Substitutions in a minibinder against a Listeria DUF1643 protein

The target is a DUF1643 domain-containing protein from Listeria.

Target sequence: MKTEKETLRTEAIFSEDGLHRYSQLREWDKKMPSAMVITIAPSHQSNLQYDLTNVLVMNQLIELGYGSYYAVNLYSKIGLSHHLKELATGWDEAGDALIVEQAGHVDQIILAYGSITTKKEVAEREKLLLEKLQKHHEKIKLLTDDKQKQGYHPLSPKVRKMWRFKNLEI

Starting binder: MSPLQRYKAAKRVAALMRRHMDFTEQDTAELREVLNYGDLATDGVSDGDDEDDQDLAQEAYEALRDFLVDLYERIRRRQRRQRRQ

Here is the predicted structure of the unmutated complex.
């Protein structure tokens, strides 16, 4: 009989009013590479409870040999409405400043918000965030499948089994 | 059936599962997350010929469909274990 011990550190940063989760760090091996994973919006405010997206992200990053990641979002507002008209208040500059600061501490930035950027309002938000991340361009990858250039969200069946990456074009 | 109509039909299947199967709090939270993703993706989507609208609705449908299949199997495995105690 053998006992193995592991440590998982989790740290989340919220807005003062608690309505935004700006980032969540999960770390299980300090000696391995780290990632930033950008999805759409946080589903709940718990620092300990995992949502389905984070379970999928963490299991895939472990398989790929990572030791930590920052979960960040295009929109940091917790429980963001499914209606596009509420997206304008779904992010703020304090959250973006934190994303830019934390981007300097990771080996890879993974864009994992899928095709929602075909909506004009979301494309404009994506453009704004990517402009702020310009100095990190070389470490930005799209989460994709083996046949397409477009990015996927972790909930997409096309990437549920295996993650693949492509560089940003241009 | 359009991809949007398929997504809406899958939501009705989800409601039936929630009503008739033993969901844990975790099952309910996971379903809510997949529905929030799909509802955001399909907001403002029409049944028309817009290719981007059709792709968004198809992605929402496929994510929900595959989740519901996995959820159904997970609940059934949990029920079999409970009967064997």
């Amino acid at each position: 009989m053998k006992t193995e011990k592991e440590t998982l550190r989790t740290e989340a940063i919220f807005s003062e009013d608690g309505l935004h989760r700006y980032s969540q760090l999960r770390e299980w091996d300090k000696k391995m590479p780290s990632a930033m994973v950008i999805t759409i919006a946080p589903s709940h405010q718990s620092n300990l409870q995992y949502d389905l997206t984070n379970v999928l992200v963490m299991n895939q990053l472990i398989e790929l040999g990572y030791g930590s990641y920052y979960a960040v979002n295009l929109y940091s507002k917790i429980g963001l409405s499914h209606h596009l008209k509420e997206l304008a208040t779904g992010w703020d500059e304090a959250g973006d400043a934190l994303i830019v600061e934390q981007a300097g501490h990771v080996d890879q930035i993974i864009l994992a918000y899928g095709s929602i950027t075909t909506k004009k309002e979301v494309a404009e938000r994506e453009k704004l965030l990517l402009e702020k991340l310009q100095k990190h361009h070389e470490k930005i990858k799209l989460l994709t499948d083996d046949k397409q250039k477009q990015g996927y969200h972790p909930l997409s069946p096309k990437v549920r089994k295996m993650w693949r990456f492509k560089n940003l074009e241009i | 059936m359009s991809p949007l109509q398929r997504y809406k039909a899958a939501k009705r299947v989800a409601a039936l599962m929630r009503r008739h199967m033993d969901f844990t709090e975790q099952d309910t939270a996971e379903l809510r997350e997949v529905l929030n993703y799909g509802d955001l993706a399909t907001d403002g989507v029409s049944d028309g010929d817009d290719e981007d609208d059709q792709d968004l609705a198809q992605e929402a449908y496929e994510a929900l469909r595959d989740f519901l299949v996995d959820l159904y199997e997970r609940i059934r495995r949990r029920q079999r274990r409970q009967r064997r105690q």

All structures and effects on binding described here are computed predictions, not measurements.

Problem: Consider E33H. Binder Glu33, on helix 2, rests against target Asp51 and Leu52, despite sharing the aspartate's charge, and hydrogen-bonds to Thr53 and the backbone of Leu52 and Thr53. Does the substitution raise, lower, or preserve predicted binding?

Solution: It lowers it. Histidine keeps the Thr53 bonds, and binder Ala63 meets target Leu155, but the Leu52 backbone bond disappears. That loss may outweigh any relief from charge repulsion.

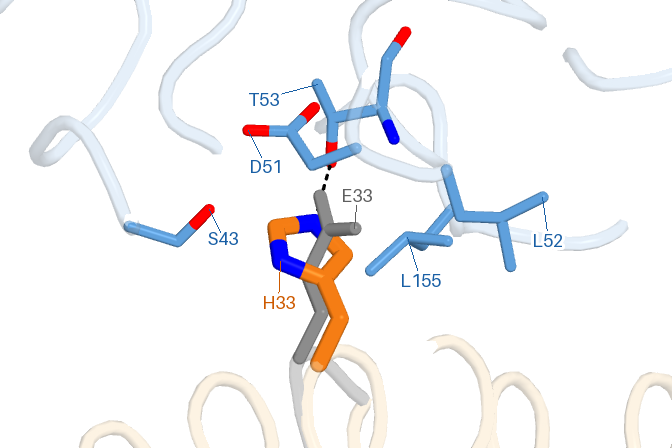
E33H, with the old side chain gray, the new one orange, and target residues including Asp51, Leu52 and Thr53 blue. Dashes in these pictures mark polar contacts in a single prediction; the text follows the consensus of the predictions, so the two can differ.

Problem: Binder Arg19, on helix 1, has no lasting target contact, while Glu59, on helix 3, leans on target Tyr152. Is R19E/E59D a gain or a loss for predicted binding?

Solution: Seemingly neither, so the starting design remains the running best. Glu19 stays out of the interface, and the shorter Asp59 trades Tyr152 for a hydrogen bond to target Ser156, perhaps an even exchange.

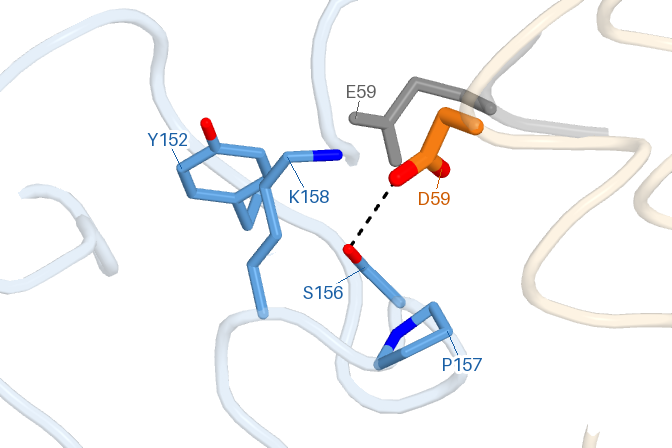
E59D with target Tyr152, Ser156, Pro157 and Lys158.

Problem: E30Q/E59D shortens binder Glu59 again and removes the charge of Glu30, which grazes target Leu52 from helix 2. How does its predicted affinity compare with the running best?

Solution: It matches closely and is not kept. Asp59 again bonds to target Ser156, Gln30 finds no stable partner, and binder Ala41 loses its backbone hydrogen bond to target Lys119. The charge at position 30 appears to matter little here.

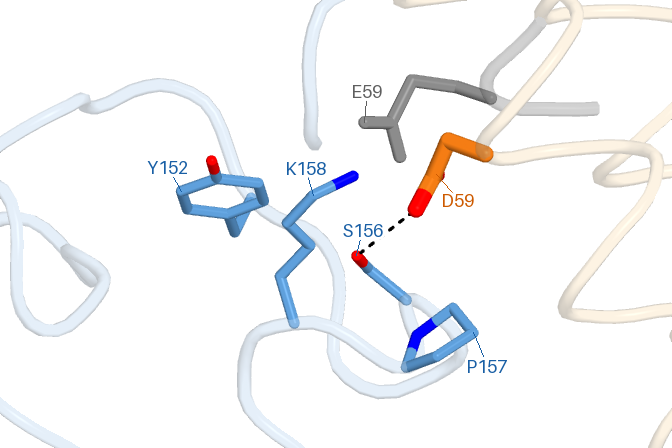
E59D beside target Tyr152 and Ser156.

Problem: Binder Val34, on helix 2, brushes target Leu52 and Leu155, and binder Asp52, on helix 3, sits against target Thr118. Evaluate V34R/D52T: better binder, worse binder, or equivalent?

Solution: A worse binder in the prediction, with no reliable placement on the target. A long, charged arginine may fit badly beside two leucines, but its effect cannot be separated from that of Thr52.

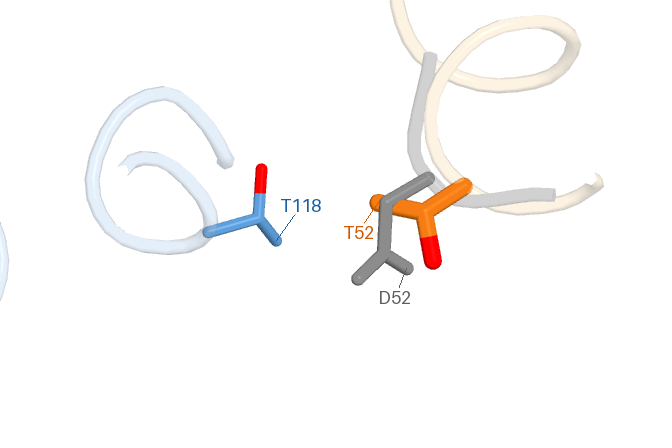
D52T near target Thr118, with the variant laid onto the earlier design's pose.

Problem: Binder Tyr37, on helix 2, nestles against target Ile40, His153 and Leu155, while binder Leu56, on helix 3, contacts target Ser115 and Lys119. Is predicted binding gained or reduced with Y37Q/L56N?

Solution: Reduced, and the complex is too uncertain to read contacts from. Polar amides probably replace the ring and the leucine poorly as packing surfaces, though either substitution could be responsible.

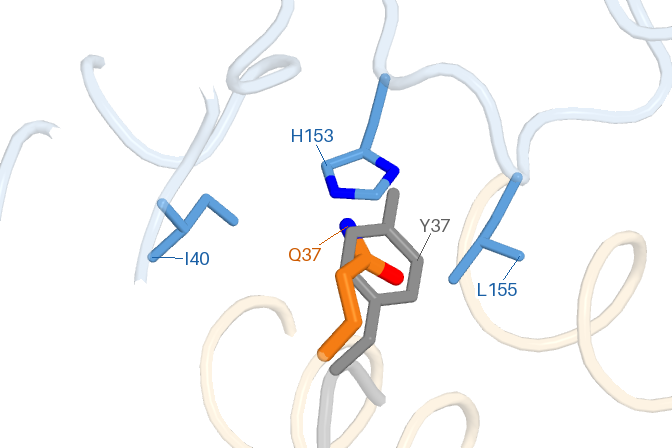
Y37Q with target Ile40, His153 and Leu155.

Problem: Binder Glu33 bonds to target Leu52 and Thr53. On helix 3, binder Glu62 lies against target Pro157 and forms a salt bridge with Lys158. Assess whether E33Q/E62M damages binding.

Solution: It does; predicted binding suffers badly, and no dependable binding arrangement emerges. Methionine cannot form the salt bridge, and glutamine accepts hydrogen bonds less strongly than glutamate, so two anchors may be weakened at once.

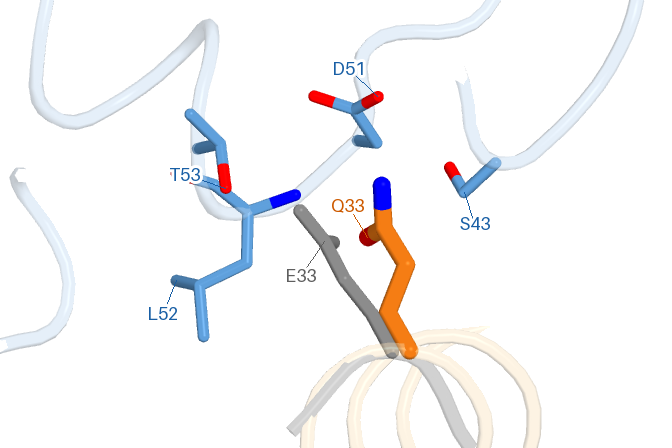
E33Q near target Asp51, Leu52 and Thr53, with the variant laid onto the earlier design's pose.

Problem: Consider E30Q/A41L, both on helix 2. Binder Glu30 only skims target Leu52, and binder Ala41 offers just a backbone hydrogen bond to target Lys119. Does the pair raise, lower, or preserve predicted binding?

Solution: It raises it greatly, and this variant becomes the running best. Leu41 keeps the backbone bond and reaches target Ile116, Gln30 settles against Leu52, and binder Glu59 gains contact with target Ser156. Hydrophobic packing by Leu41 is the likelier cause, since E30Q brings no benefit alongside E59D, but neither substitution is tested alone.

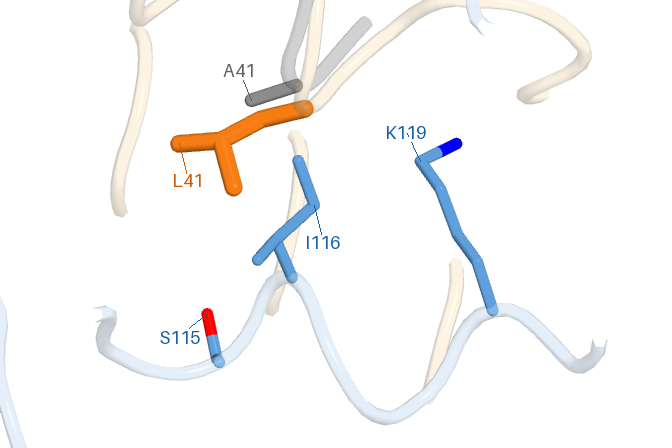
A41L with target Ser115, Ile116 and Lys119.

Problem: Binder Glu33 still sits near the negative target Asp51 while bonding to Leu52 and Thr53. Is E33Q on its own a gain or a loss for predicted binding?

Solution: Seemingly a loss. Glutamine gains a hydrogen bond to Asp51 but gives up the one to the Thr53 backbone. Histidine and glutamine each keep just one of the two backbone bonds, suggesting that a carboxylate, with two accepting oxygens, is worth the nearby like charge.

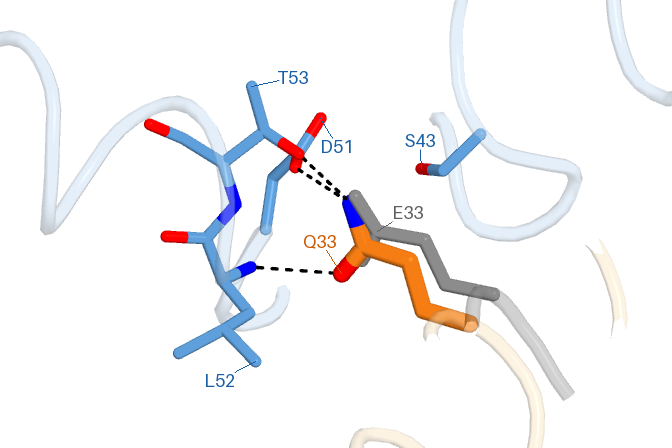
E33Q with target Ser43, Asp51, Leu52 and Thr53.

Problem: Asp43, in a binder loop, hydrogen-bonds to the backbone of target Leu84 and, through its own backbone, to target Lys119. How does D43E compare with the running best in predicted affinity?

Solution: It comes out level and is set aside. The longer glutamate keeps the Lys119 bond, touches target His82, His83 and Leu84, and bonds to His83 instead of Leu84. One hydrogen bond apparently stands in for another.

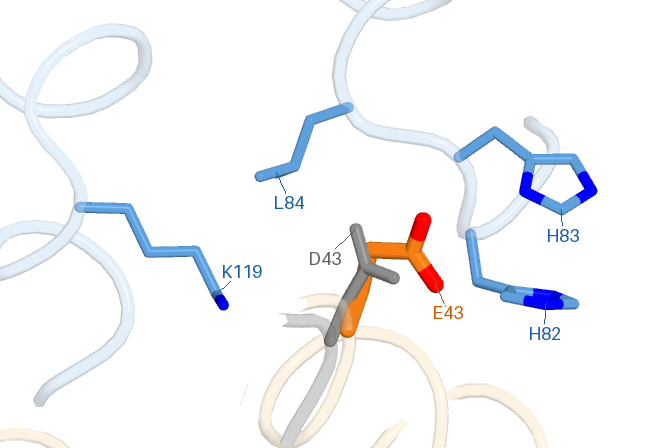
D43E with target His82, His83, Leu84 and Lys119.

Problem: Binder Asp70, on helix 3, forms a salt bridge with target Arg160. Evaluate D70Y: better binder, worse binder, or equivalent?

Solution: Equivalent as modelled, so Asp70 stays. Tyrosine makes no lasting contact, but binder Asp66 takes up the bridge to Arg160, which may compensate. Binder Asn36 also meets target Leu80, and binder Asp39 bonds to target His82.

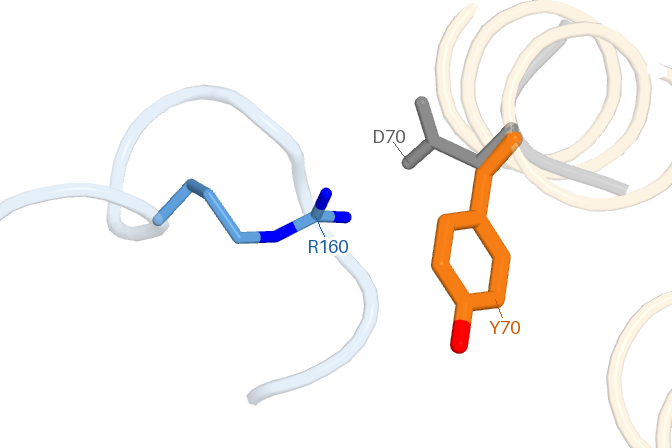
D70Y with target Arg160.

Problem: Binder Glu73, further along helix 3, has no regular partner on the target. Is predicted binding gained or reduced with E73Q?

Solution: Neither; it is essentially unchanged, and the substitution is dropped. Glutamine also finds no partner, so this position probably lies too far from the interface to matter.

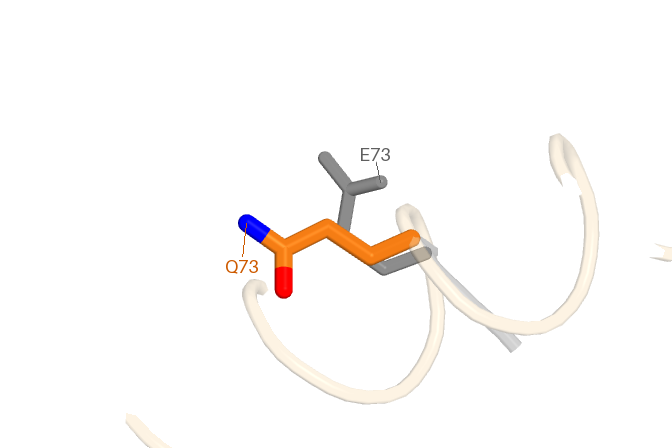
E73Q, with no target residue near enough to draw.

Problem: Binder Tyr37 lies against target Ile40, His153 and Leu155, and binder Glu59 now touches and hydrogen-bonds to target Ser156. Assess whether Y37F/E59Q damages binding.

Solution: It doesn't; predicted binding is stable, though the variant is not adopted. Phenylalanine keeps all three contacts, suggesting that the ring matters more than the hydroxyl. Gln59 and binder Asp55 bond to target Ser115, and binder Asp43 rests on target Leu84.

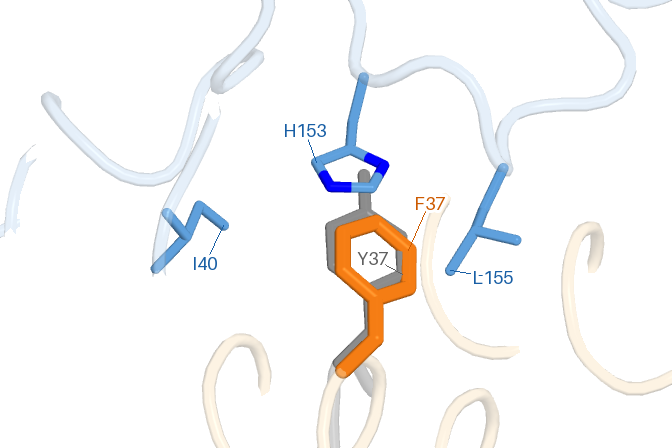
Y37F with target Ile40, His153 and Leu155.

Problem: Consider Q30L/L41T. Binder Gln30 contacts target Leu52, while binder Leu41 presses on target Ile116 and bonds through its backbone to Lys119. Does the pair raise, lower, or preserve predicted binding?

Solution: It lowers it sharply. Leu30 still meets Leu52, and Thr41 keeps the backbone bond but no longer reaches Ile116. Binder Glu59 also loses its packing against target Ser156, while binder Ala63 gains target Leu155. This again points to hydrophobic reach at position 41, although the same two positions change together.

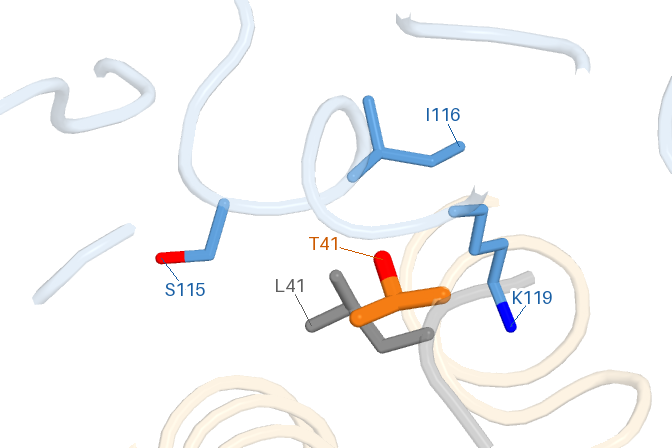
L41T with target Ser115, Ile116 and Lys119.

Problem: Binder Thr42, at the end of helix 2, makes only glancing contact with target Lys119. Is T42E a gain or a loss for predicted binding?

Solution: Seemingly a wash, and Thr42 stays. Glutamate could in principle pair with the lysine, but it forms no persistent contact, which probably explains the lack of effect.

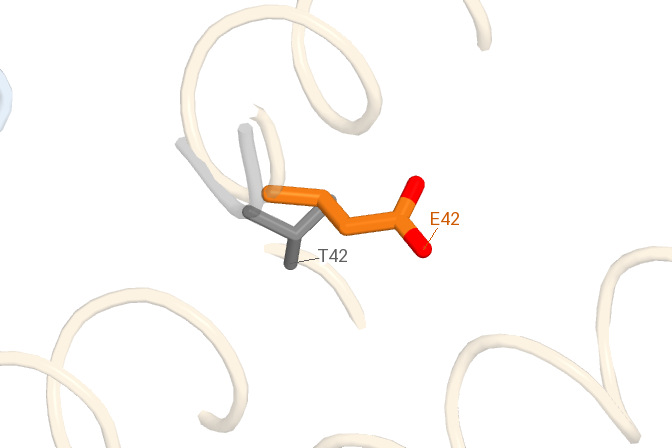
T42E, with no target residue close enough to show.

Problem: Binder Glu59 rests against target Ser156 and hydrogen-bonds to it. How does E59D alone compare with the running best in predicted affinity?

Solution: It outperforms the running best and is kept. Asp59 bonds to target Ser115, binder Ala63 meets target Leu155, and binder Asp66 forms a salt bridge with target Arg160. The shorter side chain may let helix 3 seat more snugly. In the earlier, neutral pairs, Asp59 bonds to Ser156 instead, so its benefit seems to depend on the surrounding sequence, possibly on Leu41.

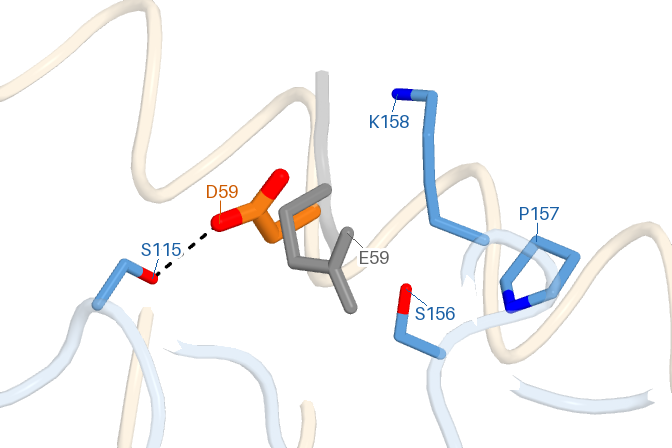
E59D with target Ser115, Ser156, Pro157 and Lys158.

The best design overall carries E30Q/A41L/E59D. Its interface is modelled with confidence, and it is predicted to bind far better than the start.

Final binder: MSPLQRYKAAKRVAALMRRHMDFTEQDTAQLREVLNYGDLLTDGVSDGDDEDDQDLAQDAYEALRDFLVDLYERIRRRQRRQRRQ

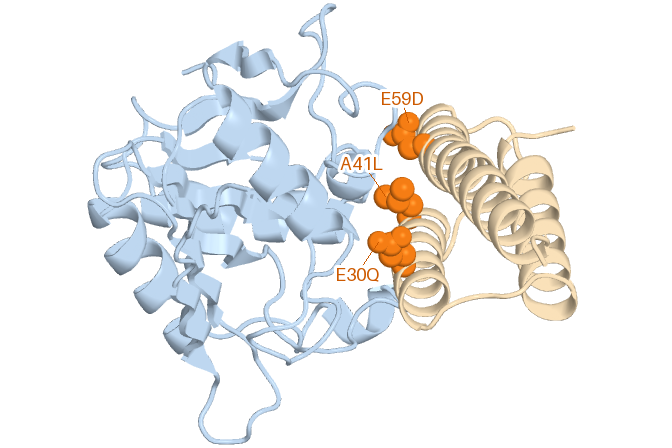
The final complex, with the target pale blue, the binder pale orange, and the side chains changed by E30Q/A41L/E59D as orange spheres.

On binder helix 2, the predictions favor glutamate at 33 to hold the backbone of target Leu52 and Thr53. Paired substitutions also suggest an aromatic ring at 37 against target Ile40, His153 and Leu155, and a leucine-sized hydrophobic side chain at 41 against Ile116. On helix 3, they favor aspartate at 59 once Gln30 and Leu41 are present. The best design also keeps Leu56 against target Ser115 and Lys119, Glu62 paired with target Lys158, and Asp66 and Asp70 facing target Arg160, where one acid may suffice.

Binder positions 42, 43, 70 and 73 tolerate the substitutions tried. The predictions argue against histidine or glutamine at 33, despite the neighboring negative charge. Less certainly, because these changes come in pairs, they disfavor arginine at 34, threonine at 52, smaller or more polar residues in place of the aromatic ring at 37 or the leucines at 41 and 56, and loss of the acid at 62.